The starting design is a nanobody that rests against an OmpA-like domain-containing protein from Alphaproteobacteria, using all three CDR loops and part of its framework. The structures and binding outcomes described here are computed, not measured.

Target sequence: MAEASDGDDSTVKVSGHTDNVPIGFGALYRDNWDLASARASSVVQAVEQSGSLPSERLQAISYGETRPVDDNNTAAGREKNRRIEIEIEF

Starting nanobody: QVQLQESGGGLVQAGGSLRLSCVASGRGADNPLVVWFRQAPGKERKFVAAILVDLPMYAESVKGRFTISRDNAKNTVHLQMNSLKPEDTAVYYCHSFSLYDFGQYWGKGTQVTVSS

Predicted starting complex, target first:
């Protein structure tokens, strides 16, 4: 029954992004690729743990710092660049 | 640190309605994923509804009866529960994931009891 609903065909793509500030010396993550990956993975894991979608419908993607949406030279712009983008495909 | 506070639980007769609220405060309280779980006595905690950014998702057992919504101005997520049934009786927990510190946060829960 539930396996045939329209929601069962959806795919969730979680894309992680950072600003261009280098990862600090001694941090858990080596660079912004790793940080964006961890952010995307954490959201995927939260969705998976919720039971809302099957694991096979989830994707975690890292863009590191390469896809800014605002000016990395301002604090406000960097805040906008530190983000998760979520796409739902049916 | 994020603090989550649920409210709106109580005792209601079958067919009735309740509206739960989850208010987030503290550093990193503006999170994209907020989830409602419930736990009946002696049972595992189960997914009820989630809102991911502005996309609502529901467990099949509550579709059409429950509506999740977000008020970004107040960092509040609501769960409107209509046409309540005795099997909806549980402690309802709000869960949030913070992208600020990668922390997972839980409220203390609010009891919902639906009598026949």
């Amino acid at each position: 029954m539930a396996e045939a609903s329209d929601g069962d065909d959806s795919t969730v793509k979680v894309s992680g992004h950072t600003d261009n500030v280098p990862i600090g010396f001694g941090a858990l993550y080596r660079d912004n690729w790793d940080l964006a990956s961890a952010r995307a993975s954490s959201v995927v894991q939260a969705v998976e743990q919720s039971g809302s979608l099957p694991s096979e419908r989830l994707q975690a993607i890292s863009y590191g710092e390469t896809r800014p949406v605002d000016d990395n030279n301002t604090a406000a712009g960097r805040e906008k660049n530190r983000r998760i983008e979520i796409e739902i495909e049916f | 640190q994020v603090q989550l506070q649920e409210s709106g639980g109580g005792l209601v007769q079958a067919g009735g309605s309740l509206r739960l609220s989850c208010v987030a405060s503290g550093r990193g309280a503006d999170n994209p994923l907020v989830v409602w779980f419930r736990q009946a006595p002696g049972k595992e905690r189960k997914f009820v509804a989630a809102i991911l950014v502005d996309l609502p998702m529901y467990a099949e057992s509550v579709k059409g009866r429950f509506t999740i919504s977000r008020d970004n101005a107040k960092n509040t997520v609501h769960l409107q529960m209509n046409s309540l049934k005795p099997e909806d009786t549980a402690v309802y927990y709000c869960h949030s994931f913070s992208l600020y510190d990668f922390g997972q946060y839980w409220g203390k829960g609010t009891q919902v009891t639906v009598s026949s």

The binder's side of the interface is largely hydrophobic. Along a target helix, Phe97 and Phe102 of CDR3 cover Arg39, Ser42 and Val43, while Leu33 of CDR1 meets Ala46 and Val47. In CDR2, Leu52, Val53 and Leu55 lie against a target strand bearing Ile86 and Ile88. The binder's Val35, Phe37, Phe47 and Met57 gather around the target's Ser50 and Ser52.

Each trial edits the template, meaning the best binder so far.

## Trial 1: Positions 33, 102 and 104

What happens on changing leucine 33 to tyrosine, phenylalanine 102 to glutamate and glutamine 104 to asparagine?

Result: The variant is predicted to bind worse and is set aside. It has no reliable placement on the target. Leu33 and Phe102 both lean on the target helix in the template, so added bulk or charge there may be responsible.

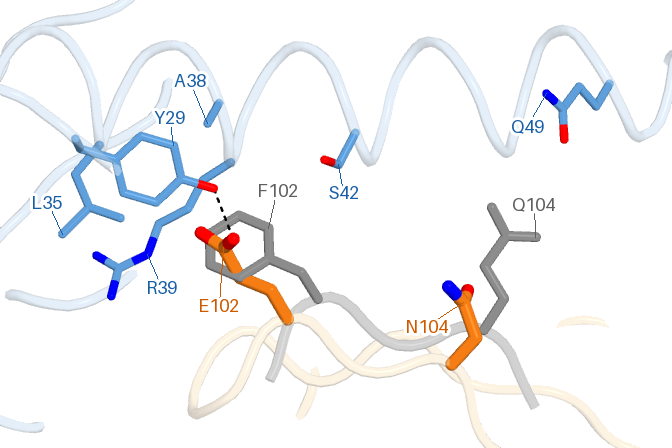
Phenylalanine 102 to glutamate and glutamine 104 to asparagine, with old side chains gray, new ones orange and target residues, including Arg39 and Gln49, blue. Only one of the repeated predictions is pictured each time, with dashes for its possible hydrogen bonds; the text follows the consensus of the predictions, so the two can differ.

## Trial 2: Position 97

What does changing phenylalanine 97 to valine do?

Result: This design is predicted to bind far better and becomes the template. The ring pressed on target Ser42 and Val43, whereas valine only grazes Ser42 and Ala46. The binder shifts, bringing its Pro32 onto target Ile84 and its Leu55 onto target Val12 and Ile86. Removing bulk probably lets it settle against the hydrophobic strands.

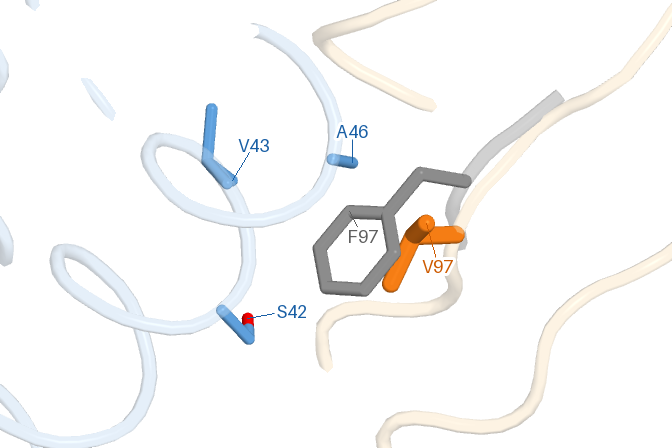
Phenylalanine 97 to valine, beside target Ser42, Val43 and Ala46.

## Trial 3: Position 52

How does leucine 52 to tryptophan fare?

Result: It is predicted to bind far worse, so leucine stays. Leu52 sits against target Ile86, and the much larger ring may not fit there, though the variant's placement is uncertain.

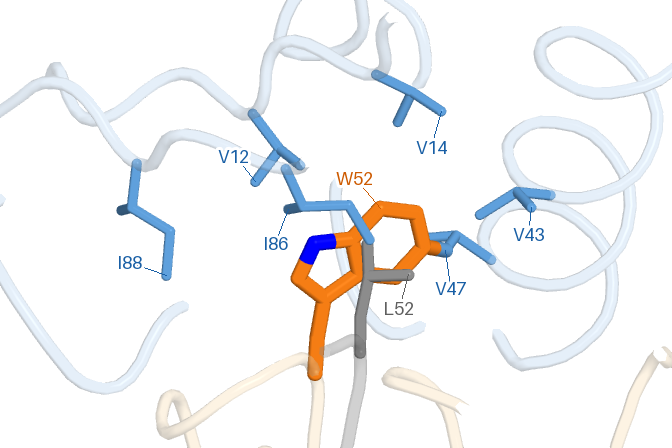
Leucine 52 to tryptophan, near target Val43, Val47 and Ile86.

## Trial 4: Positions 32, 52 and 56

What about proline 32 to leucine, leucine 52 to alanine and proline 56 to leucine?

Result: The combination is predicted to bind worse and is dropped. Leu32 loses proline's contact with target Ile84, and Ala52 hardly reaches target Ile86. Leu56 gains a backbone hydrogen bond to target Ala4, but the binder shifts and gives up contacts with the helix at Ala46, Val47 and Ser50. The lost packing plausibly outweighs the gains.

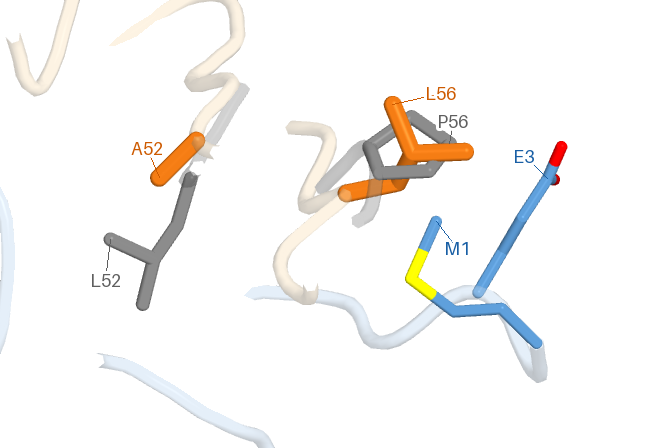
Proline 56 to leucine and leucine 52 to alanine, with target Met1 and Glu3 and the old binder overlaid on the new pose.

## Trial 5: Position 102

Does changing phenylalanine 102 to tyrosine matter?

Result: With one added hydroxyl, the design is predicted to bind far worse, and the template stands. Phe102 nestles among target Tyr29, Leu35, Ala38, Arg39 and Ser42. The variant yields no dependable pose, but this pocket may lack room or a hydrogen-bond partner for a polar tip.

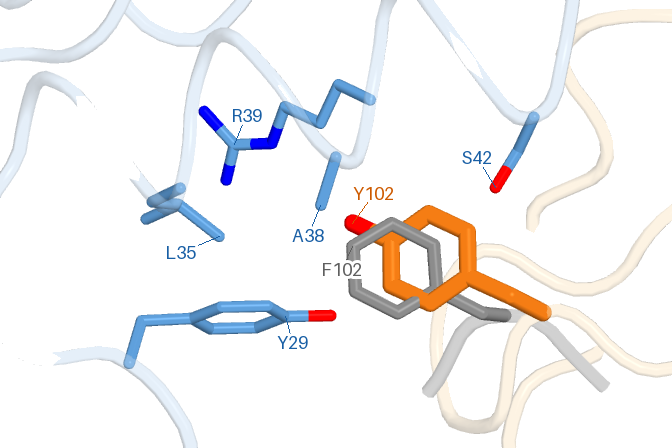
Phenylalanine 102 to tyrosine, among target Tyr29, Leu35, Ala38, Arg39 and Ser42.

## Trial 6: Positions 53, 55 and 102

What follows from valine 53 to proline, leucine 55 to alanine and phenylalanine 102 to arginine?

Result: This variant is predicted to bind far worse and is discarded. It cannot be placed with confidence. Proline could distort CDR2, alanine shortens a side chain that reached the target's strands, and arginine brings charge near target Arg39. Any of these might contribute.

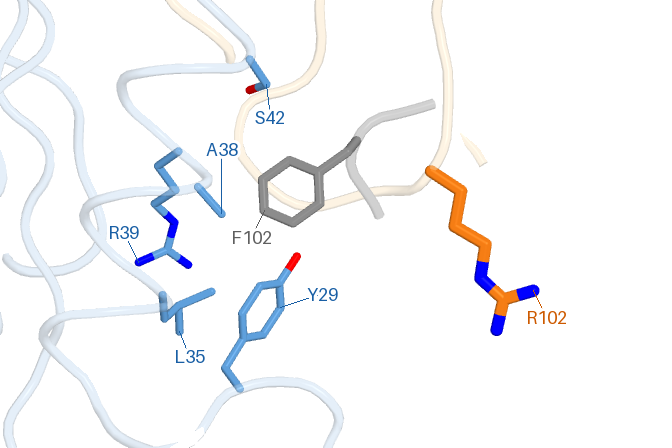
Phenylalanine 102 to arginine, overlaid on the earlier pose near target Tyr29, Leu35 and Arg39.

## Trial 7: Position 54

What is the effect of aspartate 54 to isoleucine?

Result: Predicted binding is about the same, and aspartate stays. Both side chains merely brush target Met1 and Ile86, which may explain why such different chemistry matters so little.

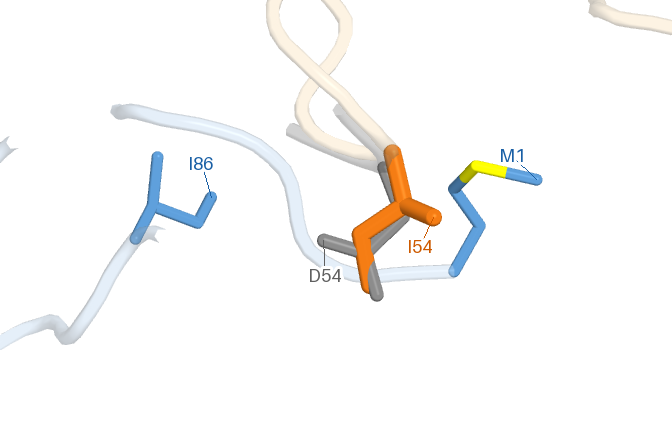
Aspartate 54 to isoleucine, near target Met1 and Ile86.

## Trial 8: Position 57

How about methionine 57 to histidine?

Result: The histidine version is predicted to bind far worse and is not kept. Flexible Met57 fits against target Ser52 and Leu53. A rigid, polar ring may be unable to do the same, although no trustworthy pose emerges to show it.

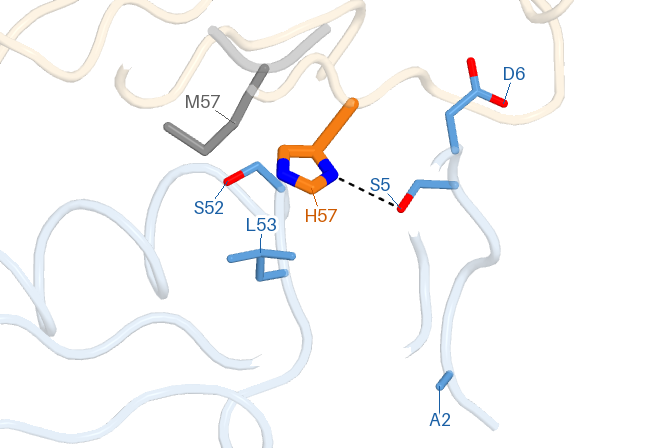
Methionine 57 to histidine, near target Asp6, Ser52 and Leu53.

## Trial 9: Positions 52, 55 and 99

What comes of leucine 52 to asparagine, leucine 55 to isoleucine and leucine 99 to valine?

Result: The design is predicted to bind far worse, leaving the template unchanged. All three leucines touch the target's strands, at Ile86, Ile88 and Ile84 among other residues. Making one polar and reshaping two may disrupt that packing, but the new arrangement is unresolved.

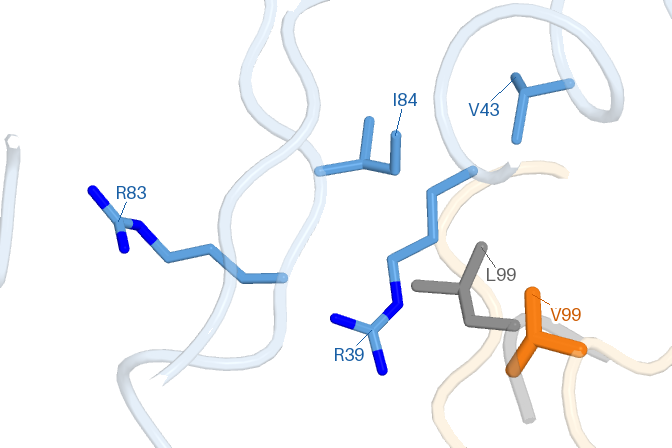
Leucine 99 to valine, overlaid on the earlier pose near target Arg39, Arg83 and Ile84.

## Trial 10: Positions 33, 99 and 100

And leucine 33 to glutamine, leucine 99 to asparagine and tyrosine 100 to phenylalanine?

Result: This set is predicted to bind far worse and is left behind. Its pose is uncertain. The two leucines make close contacts while Tyr100 only skims target Glu79 and Arg82, so the polar amides are the likelier causes.

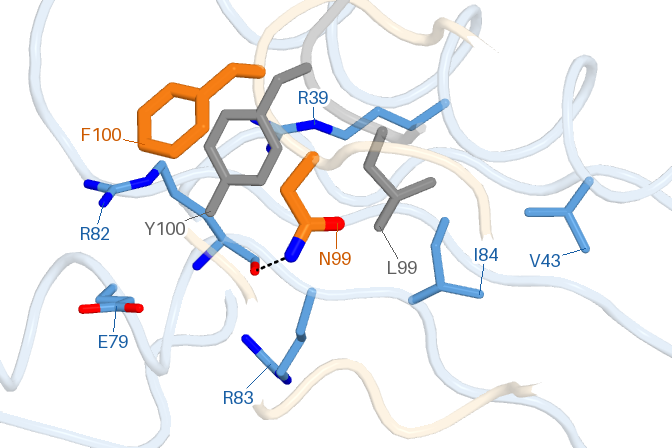
Leucine 99 to asparagine and tyrosine 100 to phenylalanine, near target Arg39, Glu79, Arg82 and Ile84.

## Trial 11: Positions 33, 55 and 57

How does the binder respond to leucine 33 to valine, leucine 55 to isoleucine and methionine 57 to leucine?

Result: It is predicted to bind far worse, so none is retained. Val33 trades target Ala46 and Val47 for Val43, Ile55 loses target Val12, and Leu57 trades target Ser52 for Ala4. All three remain hydrophobic, which suggests that shape matters too.

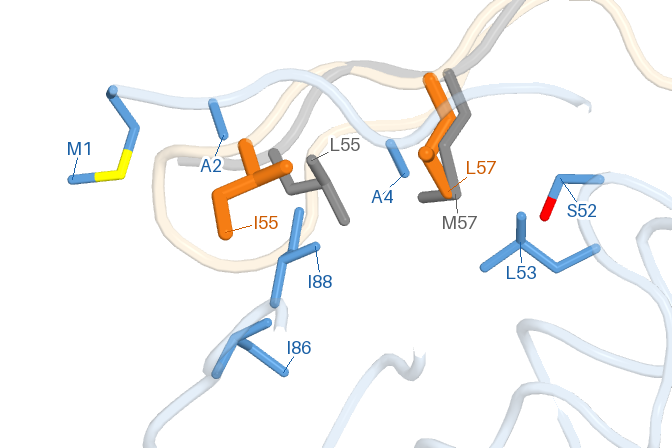
Leucine 55 to isoleucine and methionine 57 to leucine, near target Ala4, Leu53, Ile86 and Ile88.

## Trial 12: Positions 31, 54 and 99

What happens with asparagine 31 to valine, aspartate 54 to glutamate and leucine 99 to isoleucine?

Result: The variant is predicted to bind better, and all three edits enter the template. Position 31 still makes no lasting contact, while Glu54 rests on target Met1. Ile99 loses target Ile84 but keeps its backbone hydrogen bond to Arg39. The binder's Val97 and Tyr100 now settle onto target Val43 and Arg82, respectively. That closer fit may help, though no single edit can take the credit.

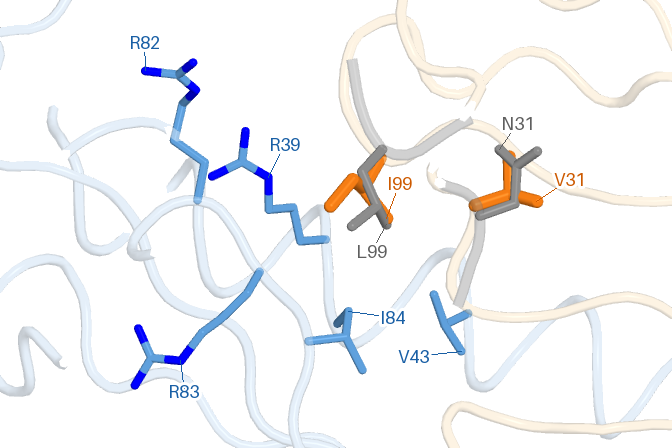
Leucine 99 to isoleucine and asparagine 31 to valine, with target Arg39, Val43, Arg82 and Arg83.

## Trial 13: Position 56

What does proline 56 to isoleucine do?

Result: The edited binder is predicted to bind far worse, and proline stays. Pro56 lies against target Glu3 and shares a backbone hydrogen bond with Ala4, whereas isoleucine only grazes target Asp6 and Gly7. The pose shifts, separating binder Pro32 from target Ile84. Proline's rigidity may hold CDR2 in a useful shape.

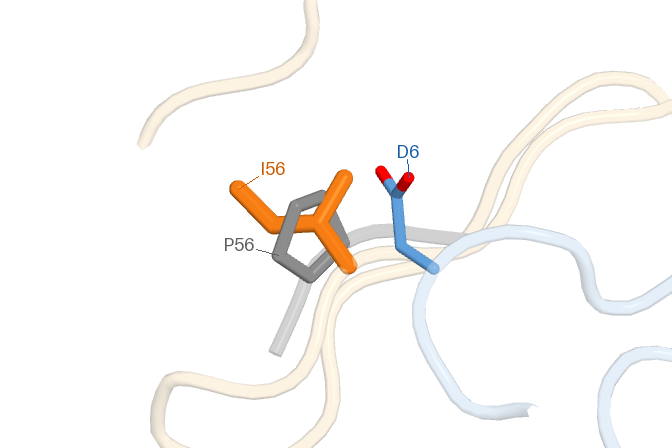
Proline 56 to isoleucine near target Asp6, with the old binder overlaid on the new pose.

## Trial 14: Position 104

How does glutamine 104 to arginine fare?

Result: It is predicted to bind better and becomes the template. Glutamine scarcely reached target Gln49. Arginine hydrogen-bonds to that residue and lies against target Ala46, so its extra length seems to supply both packing and a polar link to the helix.

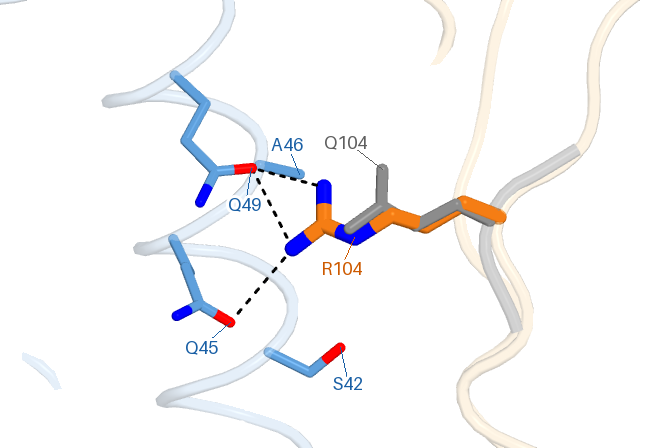
Glutamine 104 to arginine, beside target Gln45, Ala46 and Gln49.

## Trial 15: Positions 55, 99 and 104

What about leucine 55 to glutamate, isoleucine 99 to glutamine and arginine 104 to asparagine?

Result: The combination is predicted to bind far worse and is dropped. No convincing pose is found. Glutamate would put charge against target Val12, Ile86 and Ile88, glutamine replaces a hydrophobic contact, and asparagine is probably too short to reach target Gln49.

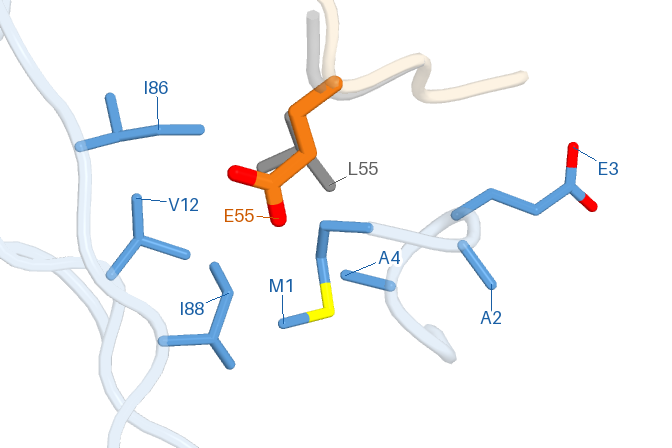
Leucine 55 to glutamate, overlaid on the earlier pose near target Val12, Ile86 and Ile88.

## Trial 16: Position 50

What follows from alanine 50 to tryptophan?

Result: Predicted binding is essentially unchanged, so the template keeps alanine. Where alanine just brushed target Ser52, tryptophan hydrogen-bonds to it and meets target Ala4 and Val47, while binder Val35 loses target Ser50. The contacts do not explain why the gains bring no benefit.

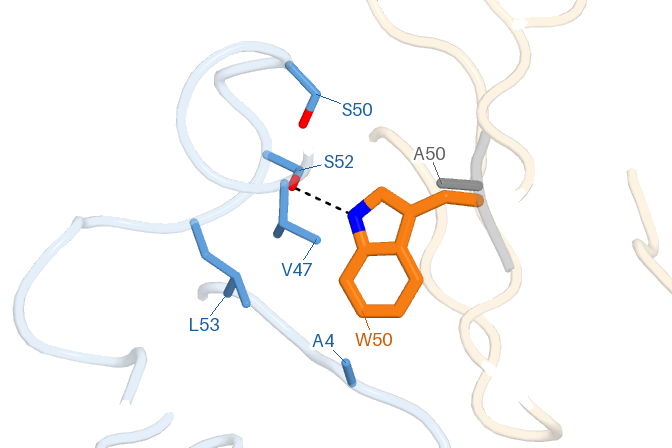
Alanine 50 to tryptophan, near target Ala4, Val47 and Ser52.

## Trial 17: Positions 56, 100 and 104

What comes of proline 56 to threonine, tyrosine 100 to arginine and arginine 104 to aspartate?

Result: This design is predicted to bind worse, and the template stands. Thr56 forms backbone hydrogen bonds with target Ala2 and Ala4, and Arg100 leaves target Arg82 for a salt bridge with Glu79. However, Asp104 loses target Ala46 and Gln49, and Val97 loses target Val43. Those losses, or the missing proline, may outweigh the new bonds.

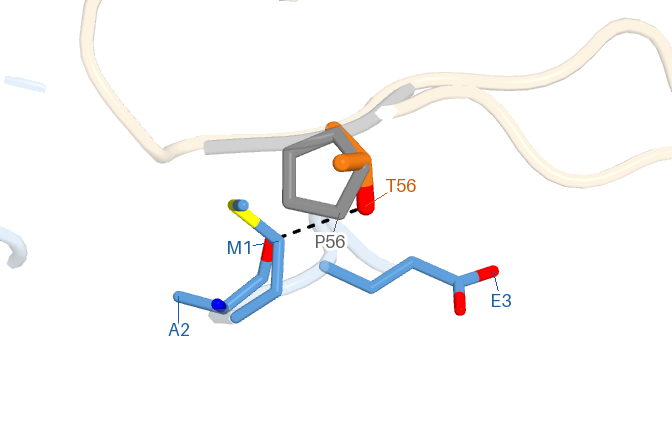
Proline 56 to threonine, beside target Met1, Ala2 and Glu3.

## What the target wants

The best design comes from trial 14 and is predicted to bind far better than the start. It carries asparagine 31 to valine, aspartate 54 to glutamate, phenylalanine 97 to valine, leucine 99 to isoleucine and glutamine 104 to arginine.

Final nanobody: QVQLQESGGGLVQAGGSLRLSCVASGRGADVPLVVWFRQAPGKERKFVAAILVELPMYAESVKGRFTISRDNAKNTVHLQMNSLKPEDTAVYYCHSVSIYDFGRYWGKGTQVTVSS

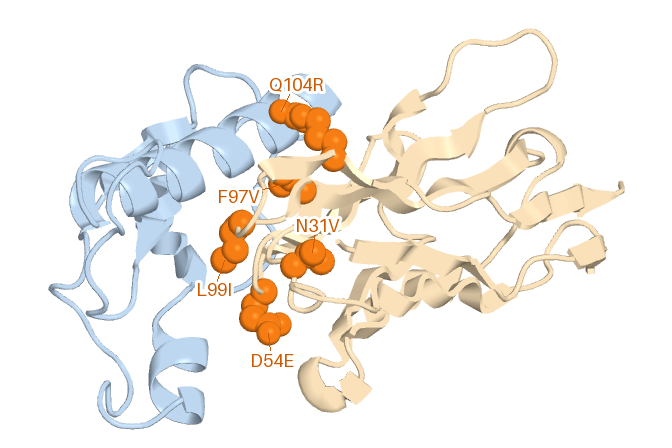
The final complex, with the target pale blue, the binder pale orange and side chains that differ from the start as orange spheres.

The predictions favor a closely fitted hydrophobic surface spanning the target's helix and strands. Single edits give the clearest guidance on the binder: a small valine at 97, phenylalanine in the pocket at 102, leucine at 52, proline at 56, flexible methionine at 57 and a long hydrogen-bond donor, arginine, at 104. Combined edits suggest, less firmly, keeping leucines at 33 and 55 and isoleucine or leucine at 99. Positions 50 and 54 appear more tolerant.

The predictions disfavor large rings at 52 and 97, polar groups in the hydrophobic contacts, and replacing Pro56. Even conservative swaps deserve caution here, and extra contacts alone do not ensure better predicted binding.